# Reading a nanobody interface with acylphosphatase, side chain by side chain

The target is a bacterial acylphosphatase: MDKQCHQFMVAGHVQGVGFRYHTAHQGLKLGLTGYAKNLPSGEVEVVACGGLAELDQLHAWLQIGPKTARITKVTRSVSLPRQRYVGFAIL

The starting nanobody, numbered sequentially rather than by an antibody scheme: QLQLQESGPGLVKPSETLSLTCTVSGGYSSDVVYFYGWIRQPPGKGLEWIGHIKQGPVTYYNPSLENRVTISVDTSKNQFSLKLSSVTAADTAVYYCARTRIIRIGGLVRSYRGQGTLVTVSS

Predicted starting complex, target first:
Amino acid sequence: MDKQCHQFMVAGHVQGVGFRYHTAHQGLKLGLTGYAKNLPSGEVEVVACGGLAELDQLHAWLQIGPKTARITKVTRSVSLPRQRYVGFAIL
Amino acid sequence: QLQLQESGPGLVKPSETLSLTCTVSGGYSSDVVYFYGWIRQPPGKGLEWIGHIKQGPVTYYNPSLENRVTISVDTSKNQFSLKLSSVTAADTAVYYCARTRIIRIGGLVRSYRGQGTLVTVSS
């Protein structure tokens, strides 16, 4: 099993609408670790670590999001983690 | 039952375009959103995400490959494809197609992957 970390930058109406909570919930259900963080730009930065199949599943979900959010763009790149993440934090 | 089958040439010459097709058969549900994608595993290395297409025209590609990658869907044939241009030996890998589904109620996500097909880039 290959463990990787990927960064997803999520744009849209994604702050103040429960997006980070639902993202963390999805990440935990998929067995991923990492975080979802509100950025000053209005975007949410999501870093997730785990198997590639689970990261692909998170990527697909992020393009849909919860009913309360409106997703306009998701970008994805490989991330080199600066630390080990425990659980899936909301920041 | 869901089946995904990769097809295409196993040998591609440098500078040419790698072209693969995935045929999808199996059940569909109106409450599900589908994503169609490709991953690969070079010899001795981990899995690498290539990209996917959301049902419709929206595509997402690995930034390291995006200038060379096209993923497309032919819904009339239940097929989707990968084209990777200007290949080099570094593109030798086992290529897998995959379908990801999101069940709207409950937010459950499942991915299914084909058996994989080896593509070798060699003179």

All structures and outcomes here are computed predictions, with no experiment behind them.

## CDR3, CDR2 and the target's helical face

Ile102Val, in the binder's CDR3, likely makes a far better binder than the starting design. The start cannot be placed on the target with confidence, whereas Val102 settles against the target's helical residues Ala60, Trp61 and Ile64. Valine is one carbon smaller than isoleucine, which suggests a hydrophobic site with little room to spare. This variant becomes the incumbent, the design that subsequent variants build on and are compared with.

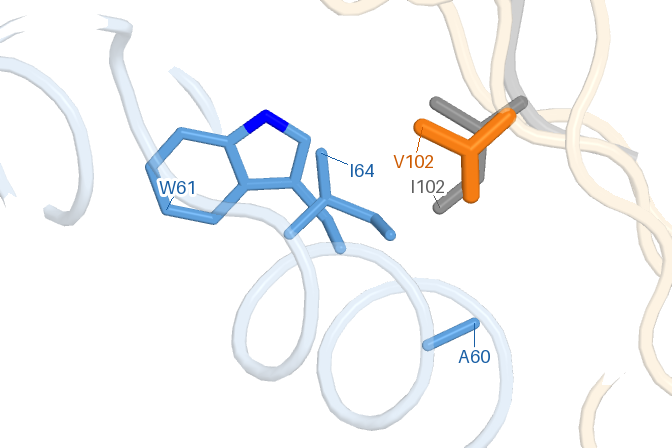
Ile102Val beside target Ala60, Trp61 and Ile64, with the old side chain gray, the new one orange and target residues blue. Each close-up shows one of several predicted models, with close polar atoms joined by dashes; only those that persist from model to model count as bonds in the text.

The binder with Tyr60Asn, in CDR2, should bind more avidly than the incumbent. Tyrosine lies against the target's His59, Gln63 and Val74. Asparagine gives up Val74, stays against His59 and forms a hydrogen bond to Gln63. A well-placed amide seems to be worth more here than a broad aromatic surface, and Asn60 is carried forward.

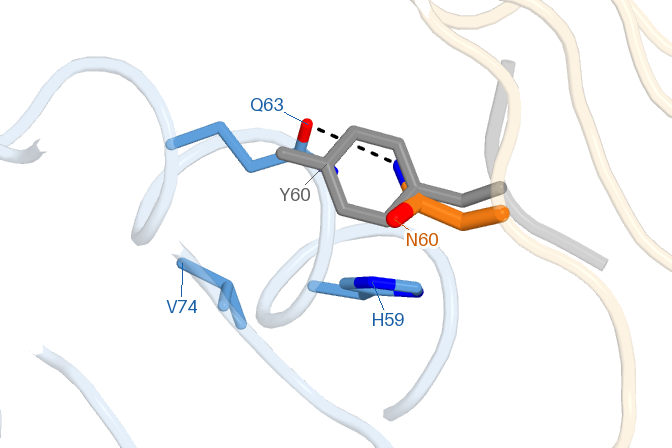
Tyr60Asn with target His59, Gln63 and Val74.

## Along the CDR3 loop

Arg110Gly is probably a much worse binder. The arginine only grazes the target's Gln57, yet with glycine there is no longer a reliable model of the complex. So slight a contact hardly explains the loss. Glycine allows far more backbone motion, so it may unsettle the shape of CDR3. Arg110 stays.

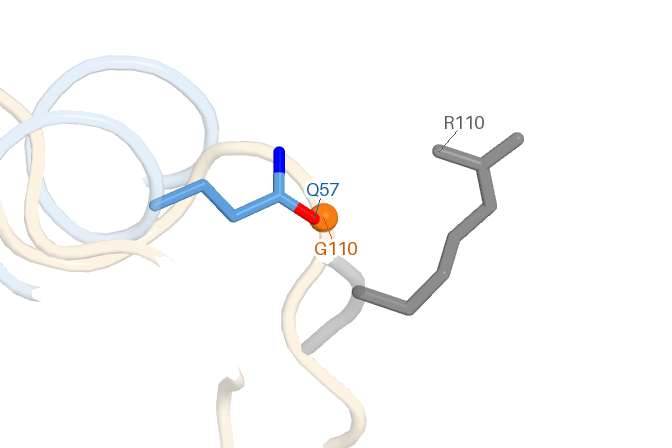
Arg110Gly laid onto the earlier design's pose, near target Gln57.

With Ile105Asp applied, binding is presumably maintained. Isoleucine has no lasting contact with the target, while aspartate forms a salt bridge with Lys67 in a target loop. Exposed charge pairs often gain little, because both partners must give up favorable interactions with water, and that may apply here. The incumbent is unchanged.

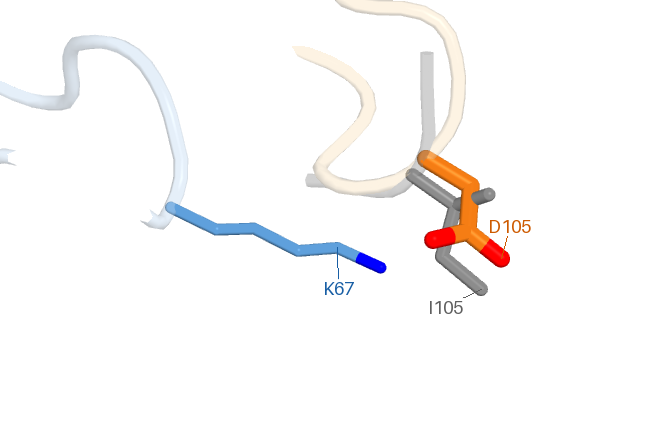
Ile105Asp with target Lys67.

Gly106Ser is predicted to leave affinity about where it is. Glycine brushes the target's Gln26, and serine holds no consistent contact. That light touch appears dispensable, and the loop seems to accept a small side chain, but the substitution is not kept.

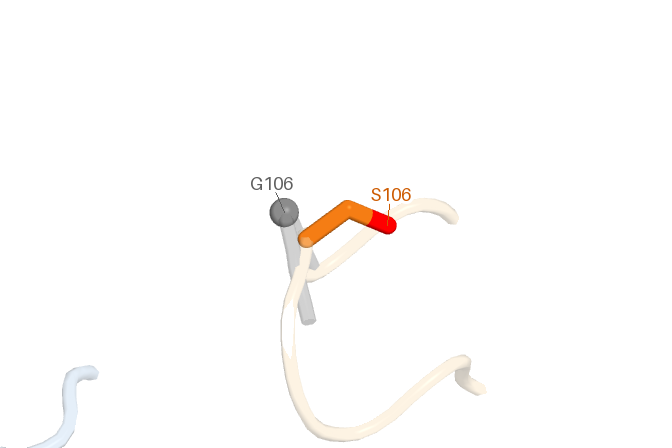
Gly106Ser, with no target residue close enough to draw.

Arg101Glu tightens the binder's modelled grip. Neither side chain makes a stable contact with the target, but elsewhere in CDR3 the binder's Val109 now packs against target Trp61. The charge reversal may therefore act indirectly, by shifting the loop or altering its electrostatic surroundings. Glu101 joins the incumbent.

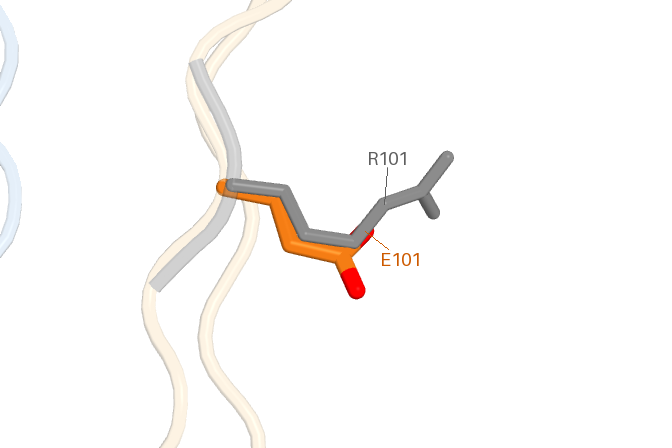
Arg101Glu, with no target residue in drawing range.

## The edges of the contact surface

Lys54Met, in CDR2, likely gives a poorer binder than the incumbent. Lysine lightly touches the target's Gln63 and Ile64, and methionine reaches only Gln63. The new side chain is similarly long but uncharged, and it finds no extra packing. The lost charge may matter, though these faint contacts do not settle the cause. Lys54 is retained.

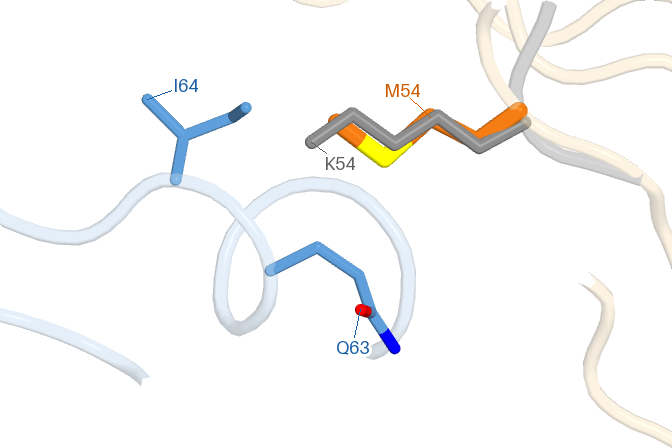
Lys54Met with target Gln63 and Ile64.

The binder with Ile103His should bind far less avidly than the incumbent. Neither residue at this CDR3 position engages the target steadily, so the contacts offer no explanation. One possibility is that, in this version of the loop, the swap disturbs how the neighboring Val102 is presented. The variant is set aside.

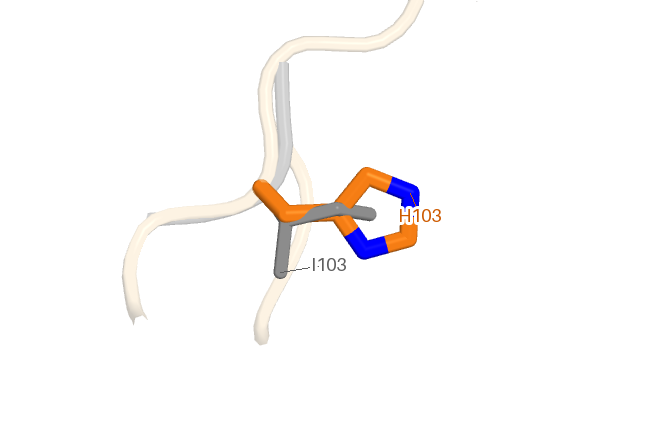
Ile103His, with no target residue near enough to show.

Gly106Ser, now made on the incumbent that carries Glu101, is probably a neutral change. Once again, glycine's glancing contact with target Gln26 disappears and serine puts nothing in its place. The binder keeps Gly106.

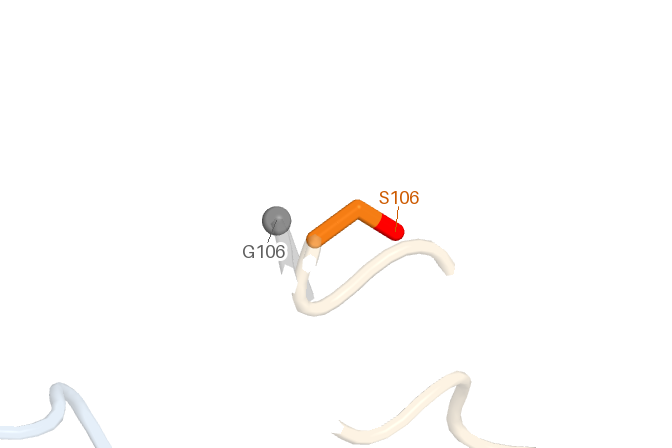
Gly106Ser, with no target residue close enough to appear.

With Gly107Leu applied, binding is expected to hold steady. The backbone hydrogen bond to target Gln26 survives, and Leu107 adds a backbone bond to target Trp61 and packing against target Pro66. Elsewhere, binder Trp49 gains contact with target His6, while binder Val109 loses its packing on Trp61. The gains and the loss may cancel, and Gly107 stays.

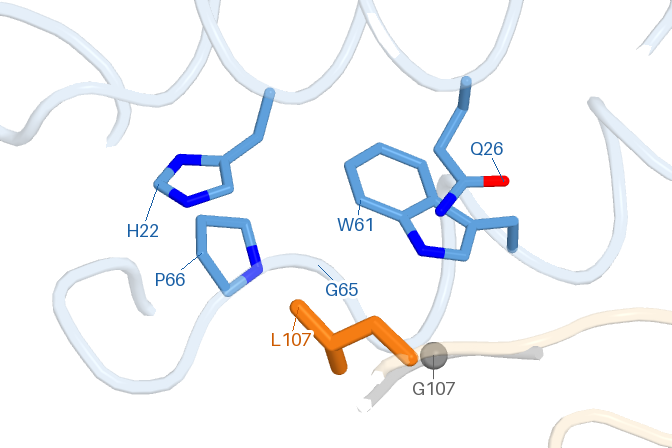
Gly107Leu among target His22, Gln26, Trp61, Gly65 and Pro66.

## The loops around target Gln57 to Ile64

Lys54Arg + Val109Ile + Arg110Ser is predicted to compromise affinity severely. The substituted positions keep their target partners: 54 skims Gln63 and Ile64, 109 rests on Gln57 and Trp61, and 110 grazes Gln57. Farther away, binder Phe35 gains target Ile64 and binder Pro63 gains target Arg76 and Ser77, while binder Trp49 loses target Leu52, suggesting that the whole nanobody shifts. Removing Arg110 is a suspect, given the glycine result, but no single substitution can be blamed. None is kept.

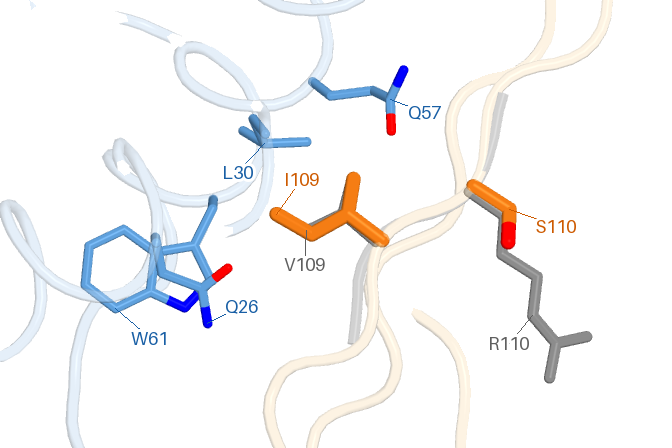
Val109Ile + Arg110Ser with target Gln26, Leu30, Gln57 and Trp61.

Phe35Val, in CDR1, greatly loosens the predicted grip. The phenylalanine ring lies against the target's Ala60 and Gln63, and with valine the binder has no dependable placement. A small helical residue such as alanine leaves space for a large partner, and valine is probably too short to fill it. Phe35 remains.

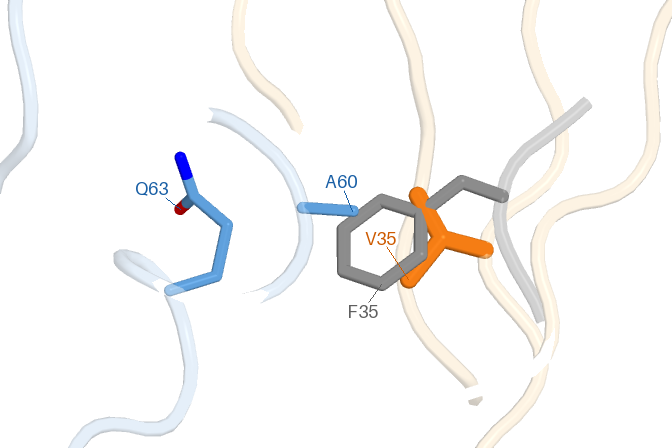
Phe35Val with target Ala60 and Gln63.

Leu108Arg, in CDR3, likely leaves the binder on par with the incumbent. Neither leucine nor arginine keeps up a contact with the target. Tolerance of so large a chemical change suggests a side chain that points into solvent. The substitution is not adopted.

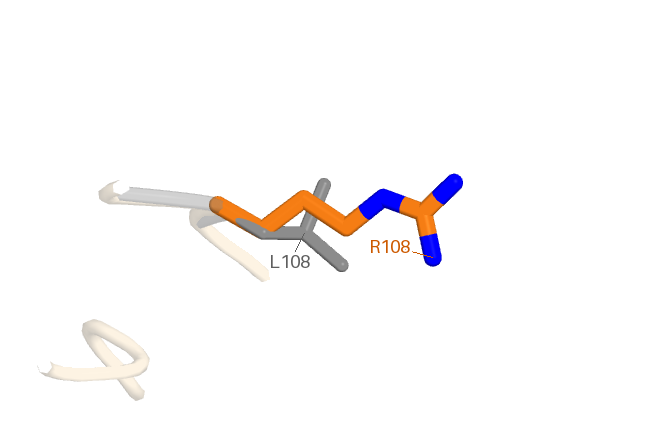
Leu108Arg, with no target residue close enough to draw.

The binder with Val33Trp + Phe35Met + Val109Leu should bind much less avidly. In the incumbent, Val33 sits against target Ile64, Phe35 against target Ala60 and Gln63, and Val109 against target Gln57 and Trp61. The variant yields no trustworthy bound structure. All the replacements are hydrophobic, so shape probably matters as well as greasiness, although their individual effects cannot be separated. The incumbent stands.

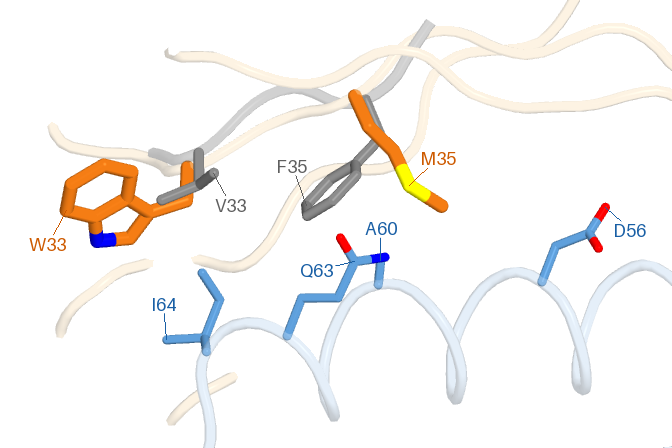
Val33Trp + Phe35Met laid onto the earlier design's pose, with target Asp56, Ala60, Gln63 and Ile64.

## CDR3 and its surroundings

Pro57Gly + Ile103His + Ile105Asp is probably a better binder. Position 57, in CDR2, has no steady target partner before or after. In CDR3, where neither isoleucine had one, His103 now brushes target Ile64 and Asp105 brushes target Gly65 and Lys67. New backbone hydrogen bonds link binder Gly106 to target Trp61 and binder Gly107 to target Lys29, hinting that the loop seats differently.

Alone, Ile103His is strongly unfavorable on the same incumbent, and Ile105Asp is neutral on an earlier one. Pro57Gly has no separate test, so the credit belongs to the combination, and all three are carried forward.

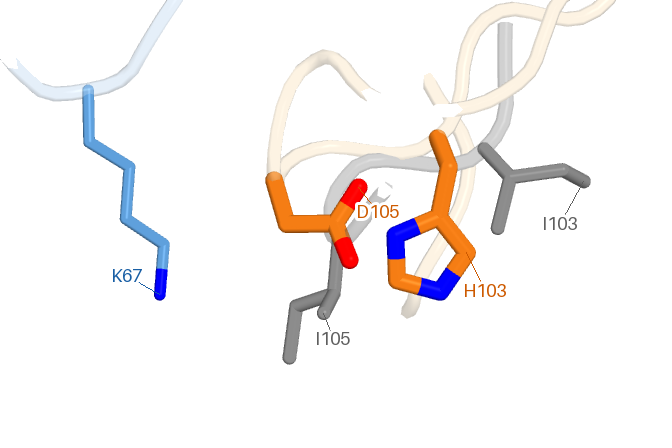
Ile103His + Ile105Asp with target Lys67.

With Ser111Phe applied, binding is presumably unchanged. Serine already lies against the target's Gln57, and phenylalanine keeps that contact while extending to target Ala53. There seems to be room for a ring at this end of CDR3, but little reward for it. Ser111 stays.

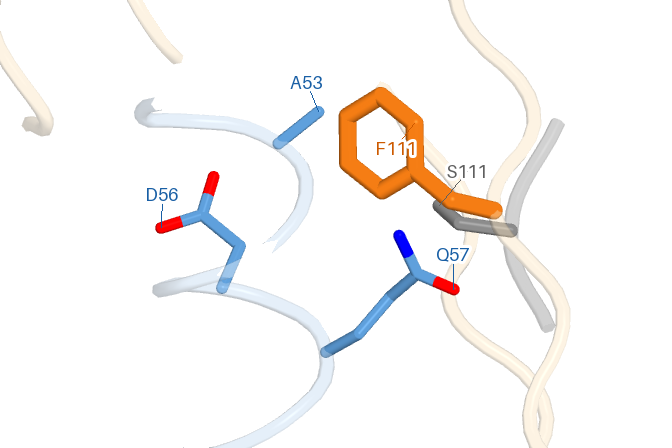
Ser111Phe with target Ala53, Asp56 and Gln57.

Gly106Ser, made in the loop that now carries His103 and Asp105, is expected to spare affinity. This time it removes the backbone hydrogen bond from position 106 to target Trp61, along with that from binder Gly107 to target Lys29. Their loss costs little, so these bonds alone are unlikely to explain the advantage of the triple substitution. Glycine is retained.

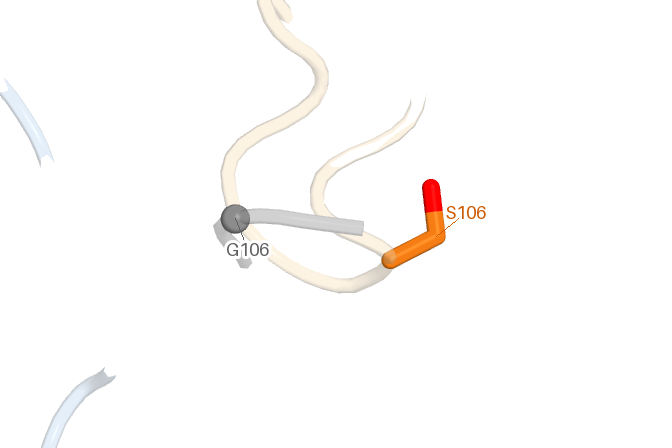
Gly106Ser, with the old binder laid onto the new pose and no target residue close enough to draw.

Val102Ile, which restores the starting residue, sharply loosens the computed grip. Isoleucine still meets target Ala60 and Trp61 but loses Ile64. Binder Ser111 gains a hydrogen bond to target Gln57, while binder Asn60 loses its bond to target Gln63. The extra carbon plausibly nudges the binder out of its seat on the helix, with effects that reach CDR2. Val102 is kept.

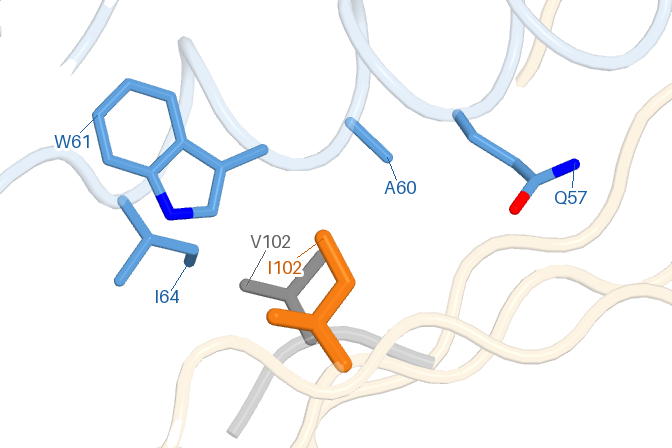
Val102Ile with target Gln57, Ala60, Trp61 and Ile64.

Gly107Asp likely gives a binder level with the incumbent. Glycine's backbone forms hydrogen bonds to target Gln26 and Lys29, and aspartate keeps only the bond to Lys29. As with leucine here, the tolerance may reflect a position that works mainly through its backbone. The substitution is not taken up.

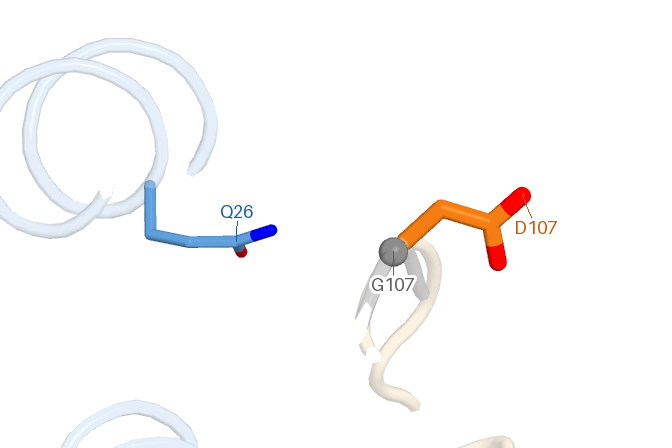
Gly107Asp with target Gln26.

## The whole interface

The best design overall carries Pro57Gly + Tyr60Asn + Arg101Glu + Ile102Val + Ile103His + Ile105Asp. It has a confidently modelled interface and is predicted to bind far better than the start.

Its sequence is: QLQLQESGPGLVKPSETLSLTCTVSGGYSSDVVYFYGWIRQPPGKGLEWIGHIKQGGVTNYNPSLENRVTISVDTSKNQFSLKLSSVTAADTAVYYCARTEVHRDGGLVRSYRGQGTLVTVSS

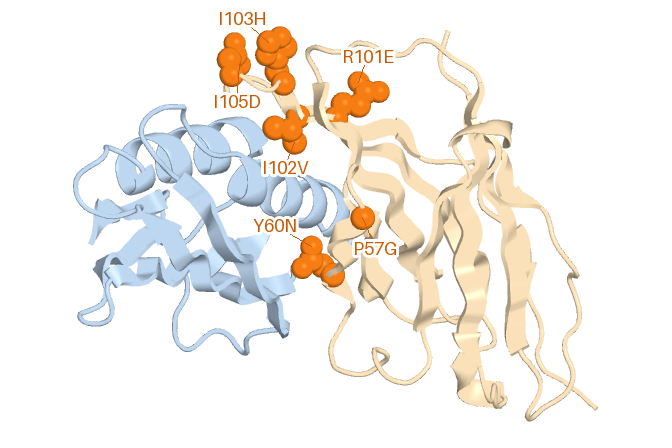
The final complex, with the target pale blue, the binder pale orange and side chains that differ from the start as orange spheres.

The predictions favor a closely fitted hydrophobic surface over the target's Ala60, Trp61 and Ile64. The clearest preferences are valine at binder position 102, where even isoleucine appears too large, and phenylalanine at 35, where valine appears too small. Binder Val33, Thr100 and Val109 extend this surface, and the framework's Ile39, Leu47 and Trp49 gather on target Leu52, though none of these is tested alone.

Beside that patch, the predictions favor compact polar partners for the target's His59 and Gln63. Asparagine is preferred to tyrosine at binder position 60, and binder His52 makes similar contacts. Residues with little direct contact count too: the models prefer glutamate to arginine at 101, lysine to methionine at 54, and an intact Arg110. The binder's His103 is favored only in company with Gly57 and Asp105.

Binder positions 105 to 108 and 111 tolerate the single substitutions tried, but an added salt bridge or extra packing there brings no predicted gain. The models favor designs that avoid resizing the central hydrophobic side chains or stripping position 110 down to a small residue, and that preserve the close fit against the target helix.